Design review of a minibinder against an Lcl C-terminal domain

A tyrosine next to a cysteine, in a loop of the target, marked one end of this site. The target was an Lcl C-terminal domain-containing protein from Burkholderiales, and the binder had 66 residues. All structures and outcomes here were computed, with no experiment to confirm them.

Target sequence: MFTSNSLVLACAAFTCLPALSAQQCEGPLKRNAADFSALGDGSQVFDKSNNLIWMRCIEDQTWNGSTCVARDPDAVNPGPRVTYQQAKALAAEKSTIDERWRIPTRKELLTLREPNCYNPSQNLTVFPTKPAWSSDGAFWSSTPEAKGVSVVSAIGTSDAWATTDEASTNHVRLVRTPPPPQKK

Starting binder: PSISFYFGLALVILRHFIEEVREIVRDAEEDGDRNAGDRLREAVEHYGHEMEEVLAKMLEAIREQQ

In silico complex, binder last:
């Protein structure tokens, strides 16, 4: 015979996890929105401090002019995690003669981390991944490790790695280096 | 950050691990995913490492408070 107190305790413990579905921050952001300049239609942002251009949305989302939206607005599943080879293919597919997209290094990804926030540990004004939070886990980097490559969690402070075979899937945020200034 | 910050972060990491395991089980039951063992092993290593780092940070925060 179950008591209502036992059911309440179980639900309270489990419902505390959903109550942590929002980003939590303690203190000021490390990277202010003013550190980034929106480019074009806003789908890319220029990081002045590090001379990097980032895709504003992760690869399963598109910029709608004010935020990142999932391709299927009714989707409840996590956003796409892809193999490392698929991430490289996405970078190549997005690239043009003038815009050479690539998988970021671990060091580059870490420049986006907000050490005073979690769930995710990034500036949501610049990188609004909240609508696809279920896709906010770990991100591919191109930085070699003994058994694969580094991956960077957007939910915490983890230093982790993943193999580059078909068993490992992670999210991807593409980056590019601006071309040098052209002067004659 | 505070002790409660790292405790909240640990809870979020646990939630993501559980969600990952549920997805692996669902895929194995529905489609017979031959990679389920490898996916599970990698999830355990990944989220285990993440949890160990967060718990170490929480212990540092506890020590600094004393």
């Amino acid at each position: 015979m179950f008591t209502s107190n036992s059911l309440v305790l179980a639900c309270a413990a489990f419902t505390c996890l959903p109550a942590l579905s929002a980003q939590q921050c303690e203190g000021p952001l490390k990277r202010n929105a003013a550190d980034f300049s929106a480019l074009g239609d806003g789908s890319q942002v220029f990081d002045k401090s590090n001379n990097l251009i980032w895709m504003r949305c992760i690869e399963d989302q598109t910029w709608n002019g004010s935020t990142c939206v999932a391709r299927d607005p009714d989707a409840v599943n996590p956003g796409p995690r892809v193999t490392y080879q698929q991430a490289k293919a996405l970078a190549a597919e997005k690239s043009t003669i003038d815009e050479r997209w690539r998988i970021p290094t671990r060091k580059e990804l870490l420049t986006l981390r907000e050490p005073n926030c979690y769930n995710p540990s990034q500036n949501l004004t610049v990188f609004p991944t909240k609508p696809a939070w279920s896709s906010d886990g770990a991100f591919w980097s191109s930085t070699p490790e003994a058994k694969g490559v580094s991956v960077v969690s957007a939910i915490g402070t983890s230093d982790a790695w993943a193999t580059t075979d078909e068993a490992s899937t992670n999210h991807v945020r593409l980056v590019r280096t601006p071309p040098p200034p052209q002067k004659k | 950050p505070s002790i409660s910050f790292y405790f909240g972060l640990a809870l979020v990491i646990l939630r993501h691990f559980i969600e990952e395991v549920r997805e692996i089980v669902r895929d194995a039951e529905e489609d017979g995913d031959r990679n389920a063992g490898d996916r599970l092993r990698e999830a355990v290593e990944h989220y285990g490492h993440e949890m160990e780092e967060v718990l170490a940070k929480m212990l540092e925060a506890i020590r600094e408070q004393q």

That tyrosine, target Y118, lay against the binder's first helix, while the second helix met the target around S153 to S168. Each step made two replacements in the parent, the best design up to then.

Step 1 made P1M and H16Y. The N-terminal proline had grazed target E26, P115 and N116, and H16, in the first helix, had rested on target D136 and I155. With these replacements, the binder was predicted to bind better and became the parent. M1 settled against E26 and N116. Y16 kept the histidine's partners and hydrogen-bonded to target N119 and the A132 backbone. Its longer reach probably helped, although M1 may have contributed.

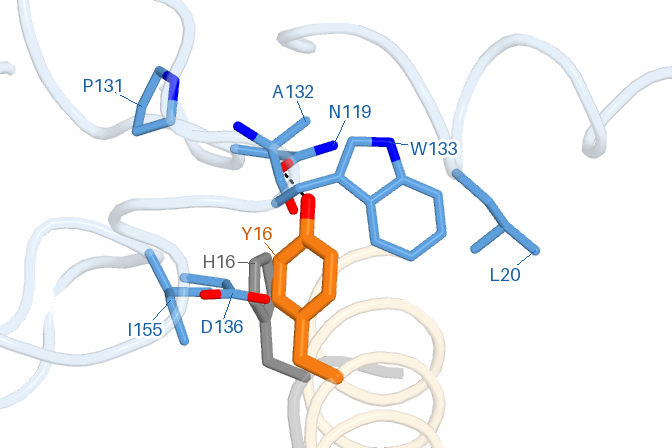
H16Y near target N119, A132, D136 and I155, with the old side chain gray, the new one orange and target residues blue. In every panel, a dashed line is a polar contact in that particular model; a bond that most other predictions lack is treated as absent in the text.

Step 2 made L9A and E53D. L9 had leaned on target Y118, I155 and G156, while E53, in the second helix, had met target S158 and D159. The variant behaved as an improved binder in the model and was carried forward. A9 touched only Y118, and D53 hydrogen-bonded to target T157 and the S158 backbone. Smaller side chains may have allowed a closer fit, and the acid no longer sat near the like charge of D159.

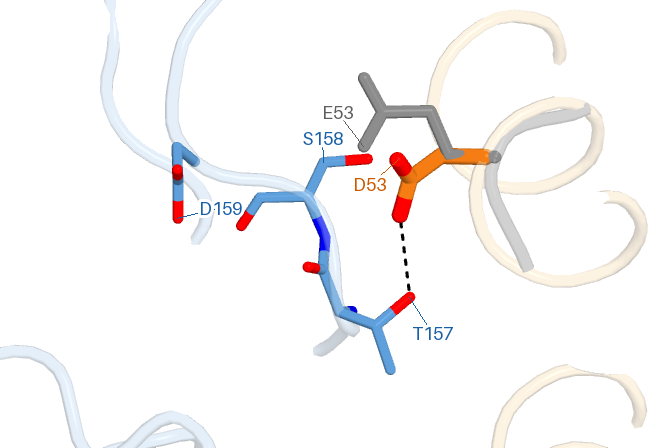
E53D with target T157, S158 and D159.

Step 3 made L11Q and E23A in the first helix. L11 had lain against target L20, and E23 had only brushed target S134. The pair left predicted binding about the same, so the parent stayed. Q11 still reached L20, while A23 skimmed target N77. Neither original side chain seemed essential.

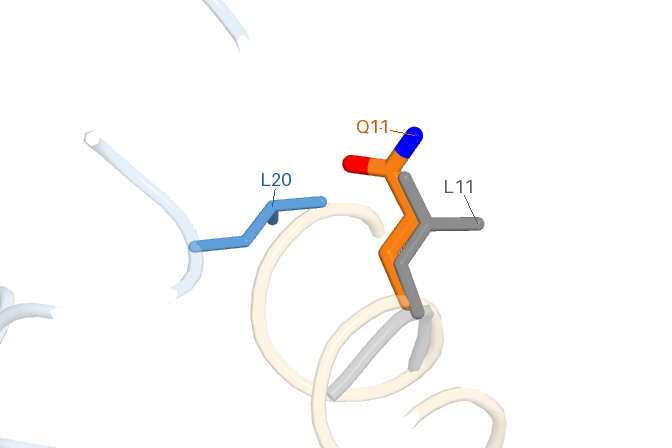
L11Q beside target L20.

Step 4 made S2R and Y16L. S2, near the N-terminus, had hydrogen-bonded to target E26, and Y16 had bonded to target N119 while touching W133 and I155. The mutant's computed binding was diminished. R2 formed no salt bridge with E26, and L16 lay against target S135, D136 and I155 without bonding to N119. Either loss of hydrogen bonding could explain the result.

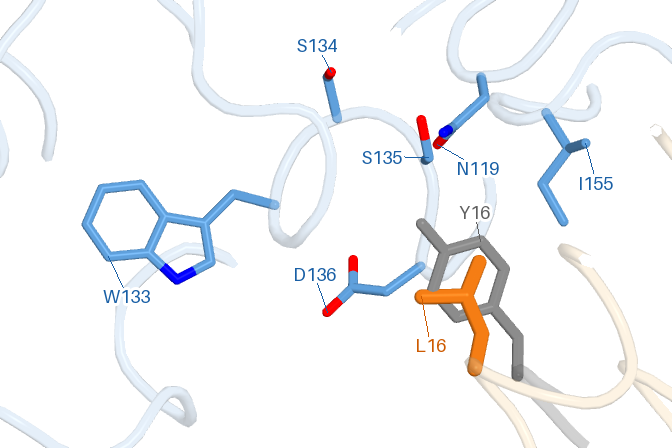
Y16L with target N119, W133, S135, D136 and I155.

Step 5 made V12I and Y16M. V12, in the first helix, had contacted target L20, Y118 and N119, next to the Y16 bond with N119. Predicted binding after these replacements was reduced. I12 kept the same neighbors, but M16 touched only target S135 and I155. As with leucine, a nonpolar side chain seemed a poor substitute for tyrosine, though the added bulk at position 12 may also have mattered.

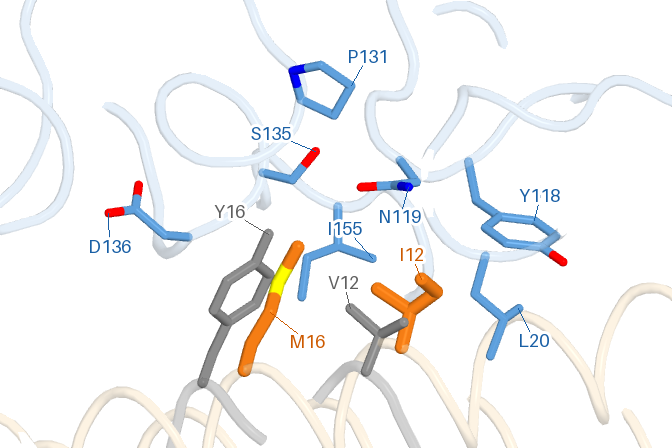
Y16M and V12I among target L20, Y118, N119, S135 and I155.

Step 6 made A9G and D38N. A9 had sat against target Y118, and D38, in the second helix, had been at the fringe of target A167. Per the model, binding moved downward. G9 hardly reached Y118, and N38 had no stable partner. Glycine removed a methyl contact and tends to loosen helices, making it the likelier cause.

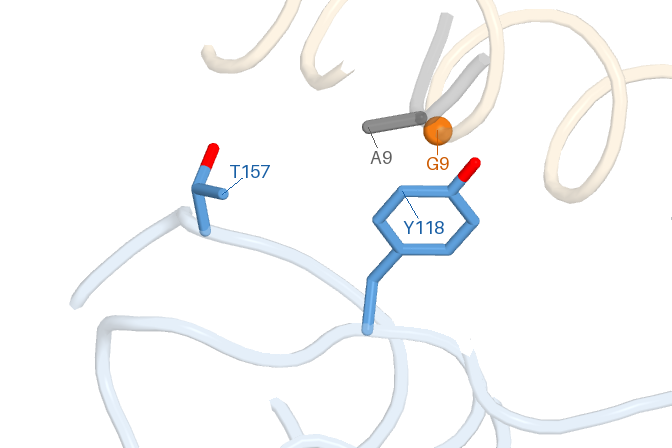
A9G with target Y118 and T157.

Step 7 made F5A and I13V in the first helix. The F5 ring had nestled among target C25, E26, N116, C117 and Y118, and I13 had touched target G156. With both replacements, the binder was expected to bind far worse. A5 retained only E26, and V13 lost steady contact. Emptying the space occupied by the ring was probably the larger cost.

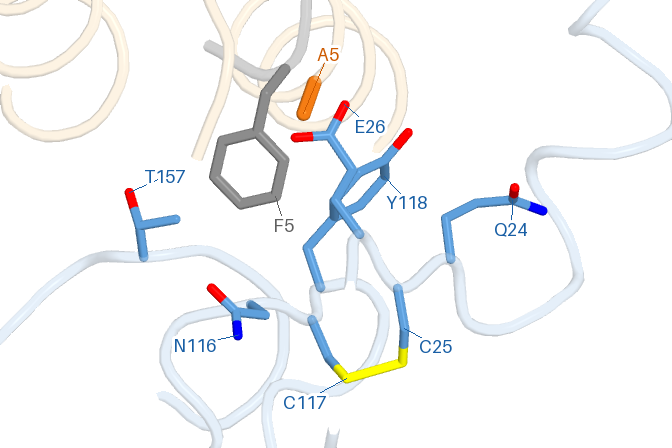
F5A with target C25, E26, N116, C117 and Y118.

Step 8 made E20N and K57L. E20, in the first helix, had formed a salt bridge with target R81, and K57, in the second, had hydrogen-bonded to the target T157 backbone. The variant was modelled as a compromised binder. N20 found no lasting partner, L57 only grazed T157, and binder D53 lost its hydrogen bonds. Both positions may have needed their charged ends.

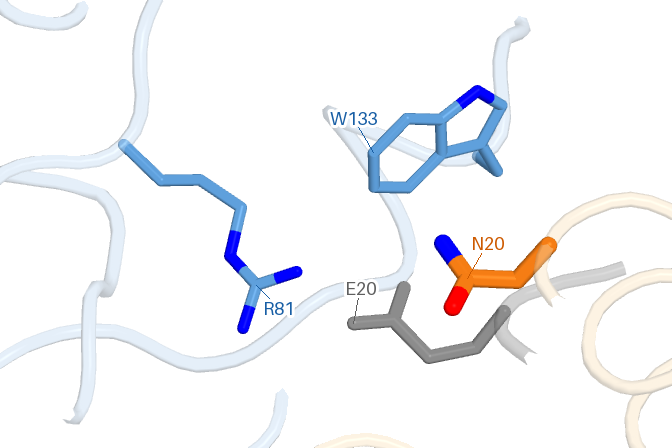
E20N with target R81 and W133.

Step 9 made H49N and E50R in the second helix. Both old residues had touched target W161, and E50 had hydrogen-bonded to target S153 and S158. The pair left a far weaker binder in the prediction. The binder shifted, and although both new residues still met W161, R50 bonded to the target D136 backbone instead. A long, positive side chain apparently could not replace a carboxylate that accepted bonds from the serines.

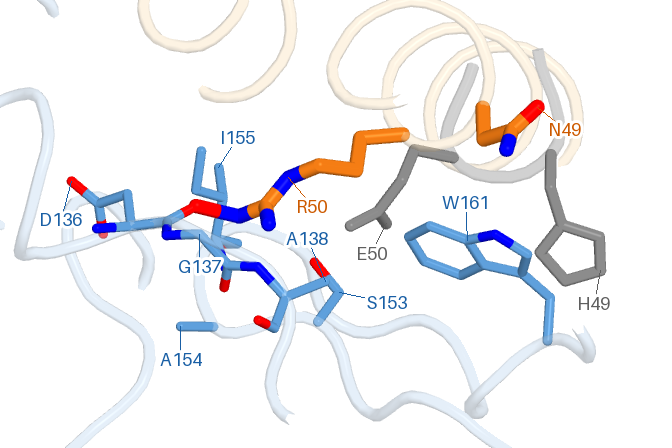
E50R and H49N with target D136, S153 and W161.

Step 10 made F5V and R15V. F5 had occupied its niche beside target Y118, and R15, further along the helix, had hydrogen-bonded to the target L20 backbone. The mutant's predicted binding was greatly diminished. The pose changed, V5 reached only target E26 and Y118, and V15 lost the backbone bond. Hydrophobic character without the ring's size seemed insufficient at position 5, though R15V shared the suspicion.

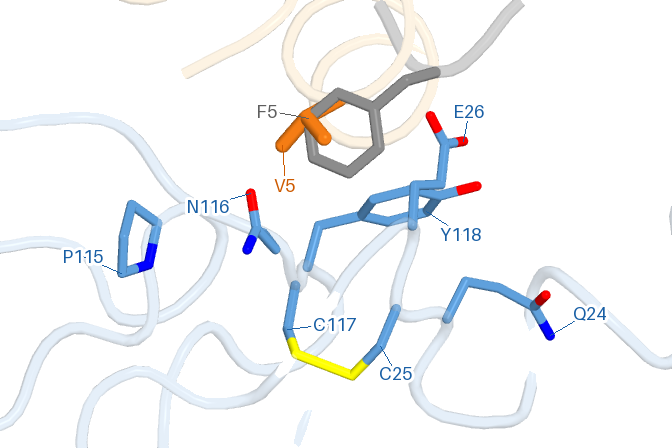
F5V with target C25, E26, N116, C117 and Y118.

Step 11 made F5H and E20K. F5 had spanned target C25, E26 and N116 to Y118, while E20 had paired with target R81. Computed binding after the change was reduced. H5 kept C25, E26 and Y118, and K20 bridged to target D136 but brought a like charge near R81. The drop was smaller than in the alanine and valine variants, suggesting that a smaller ring partly filled the role of F5.

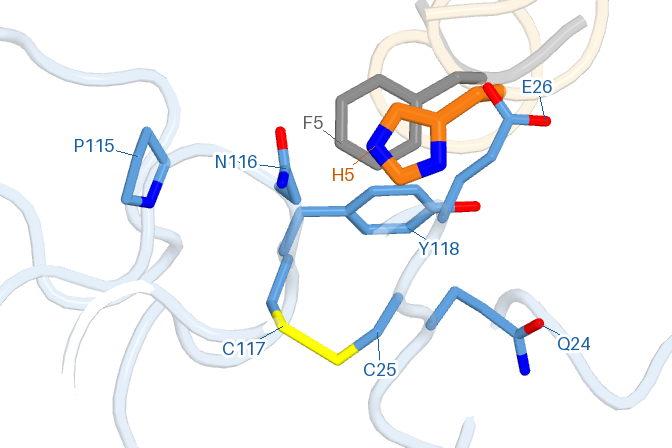
F5H with target C25, E26, N116, C117 and Y118.

Step 12 made E19D and E50Q. E19, in the first helix, had rested on target S134, and E50 had held the target serines S153 and S158. Per the model, binding went down. The binder moved, placing D19 against target V76 and Q50 against target G137, without the serine bonds. Glutamine is about the size of glutamate, so the carboxylate itself probably mattered.

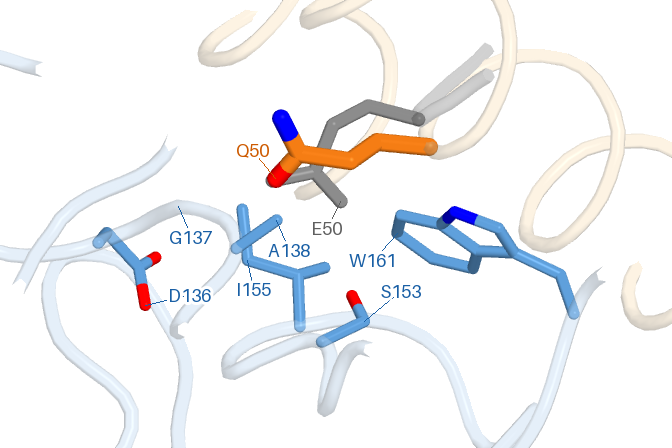
E50Q near target G137, S153 and W161, with the old binder laid onto the new pose.

Step 13 made E42S and E50Q. E42, in the second helix, had hydrogen-bonded to target T163 and S168, and E50 to target S153 and S158. With this pair, the binder was predicted to bind worse. S42 bonded to target T169, while Q50 again lay on G137 in a shifted pose. The same outcome with a different companion strengthened the case against E50Q.

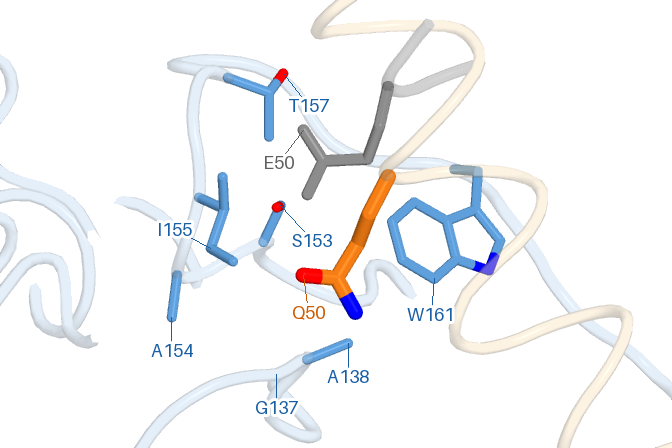
E50Q with target G137, S153, T157 and W161.

Step 14 made A9V and L11F. A9 had touched target Y118, and L11 target L20. The variant behaved as a poorer binder in the model. Both larger residues kept those partners, but binder F5 lost target C25 and binder Y6 lost target T157. Extra bulk may have nudged the first helix out of place.

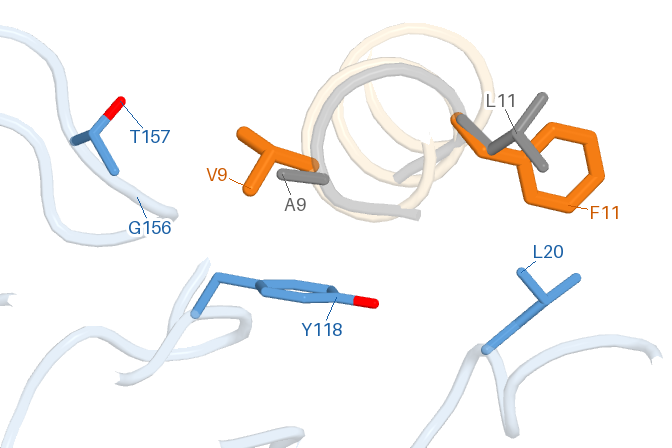
A9V and L11F with target L20, Y118, G156 and T157.

Step 15 made V12T and E42Q. V12 had lain among target L20, Y118 and N119, and E42 had bonded to target T163 and S168. The pair left a stronger predicted binder, which became the parent. T12 kept Y118 and N119, while Q42 rested on S168 and hydrogen-bonded to the target T169 backbone. The contacts did not clearly explain the gain or show which replacement earned it.

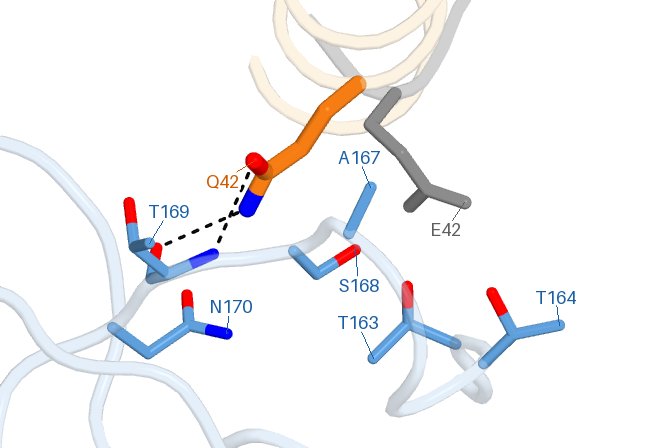
E42Q with target T163, S168 and T169.

Step 16 made F5G and L11I. F5 had packed between target C25, E26, N116, C117 and Y118, and L11 against target L20. The mutant's modelled binding was sharply diminished. G5 offered only a backbone hydrogen bond to E26, and I11 lost L20. Since position 11 had tolerated glutamine, the missing ring was the likelier cause.

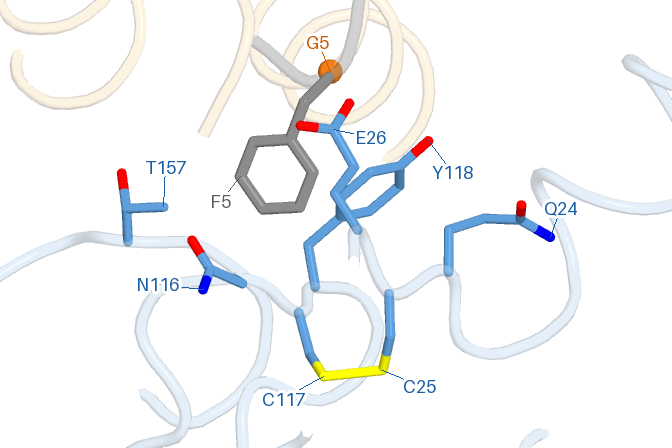
F5G with target C25, E26, N116, C117 and Y118.

The best design came from step 15 and carried P1M, L9A, V12T, H16Y, E42Q and E53D. It was predicted to bind far better than the start, with a confidently modelled interface.

Final binder: MSISFYFGAALTILRYFIEEVREIVRDAEEDGDRNAGDRLRQAVEHYGHEMEDVLAKMLEAIREQQ

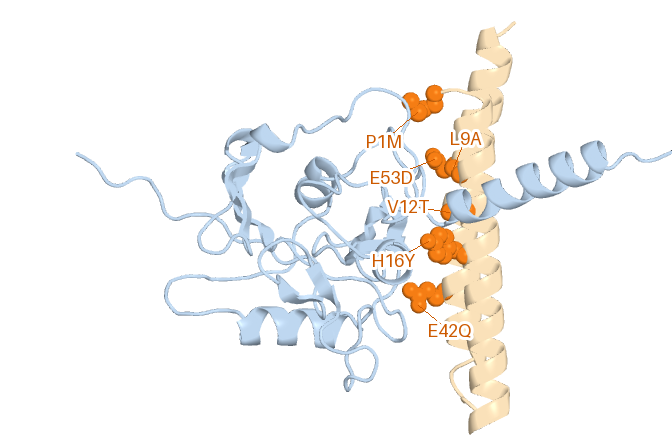
The final complex, with the target pale blue, the binder pale orange and side chains that differ from the start as orange spheres.

With the caution that replacements always came in pairs, the predictions favored phenylalanine at binder position 5 against the target's Y118 loop, tyrosine at 16 bonding to target N119, and glutamate at 50 bonding to target S153 and S158. Around these, they favored alanine at 9, aspartate at 53 and lysine at 57 near target T157, and glutamate at 20 opposite target R81. Methionine at 1, threonine at 12 and glutamine at 42 accompanied gains, while glutamine at 11 and alanine at 23 were tolerated. The predictions argued against smaller residues at 5, aliphatic ones at 16, glycine or valine at 9, and giving up the negative charge at 20 or 50.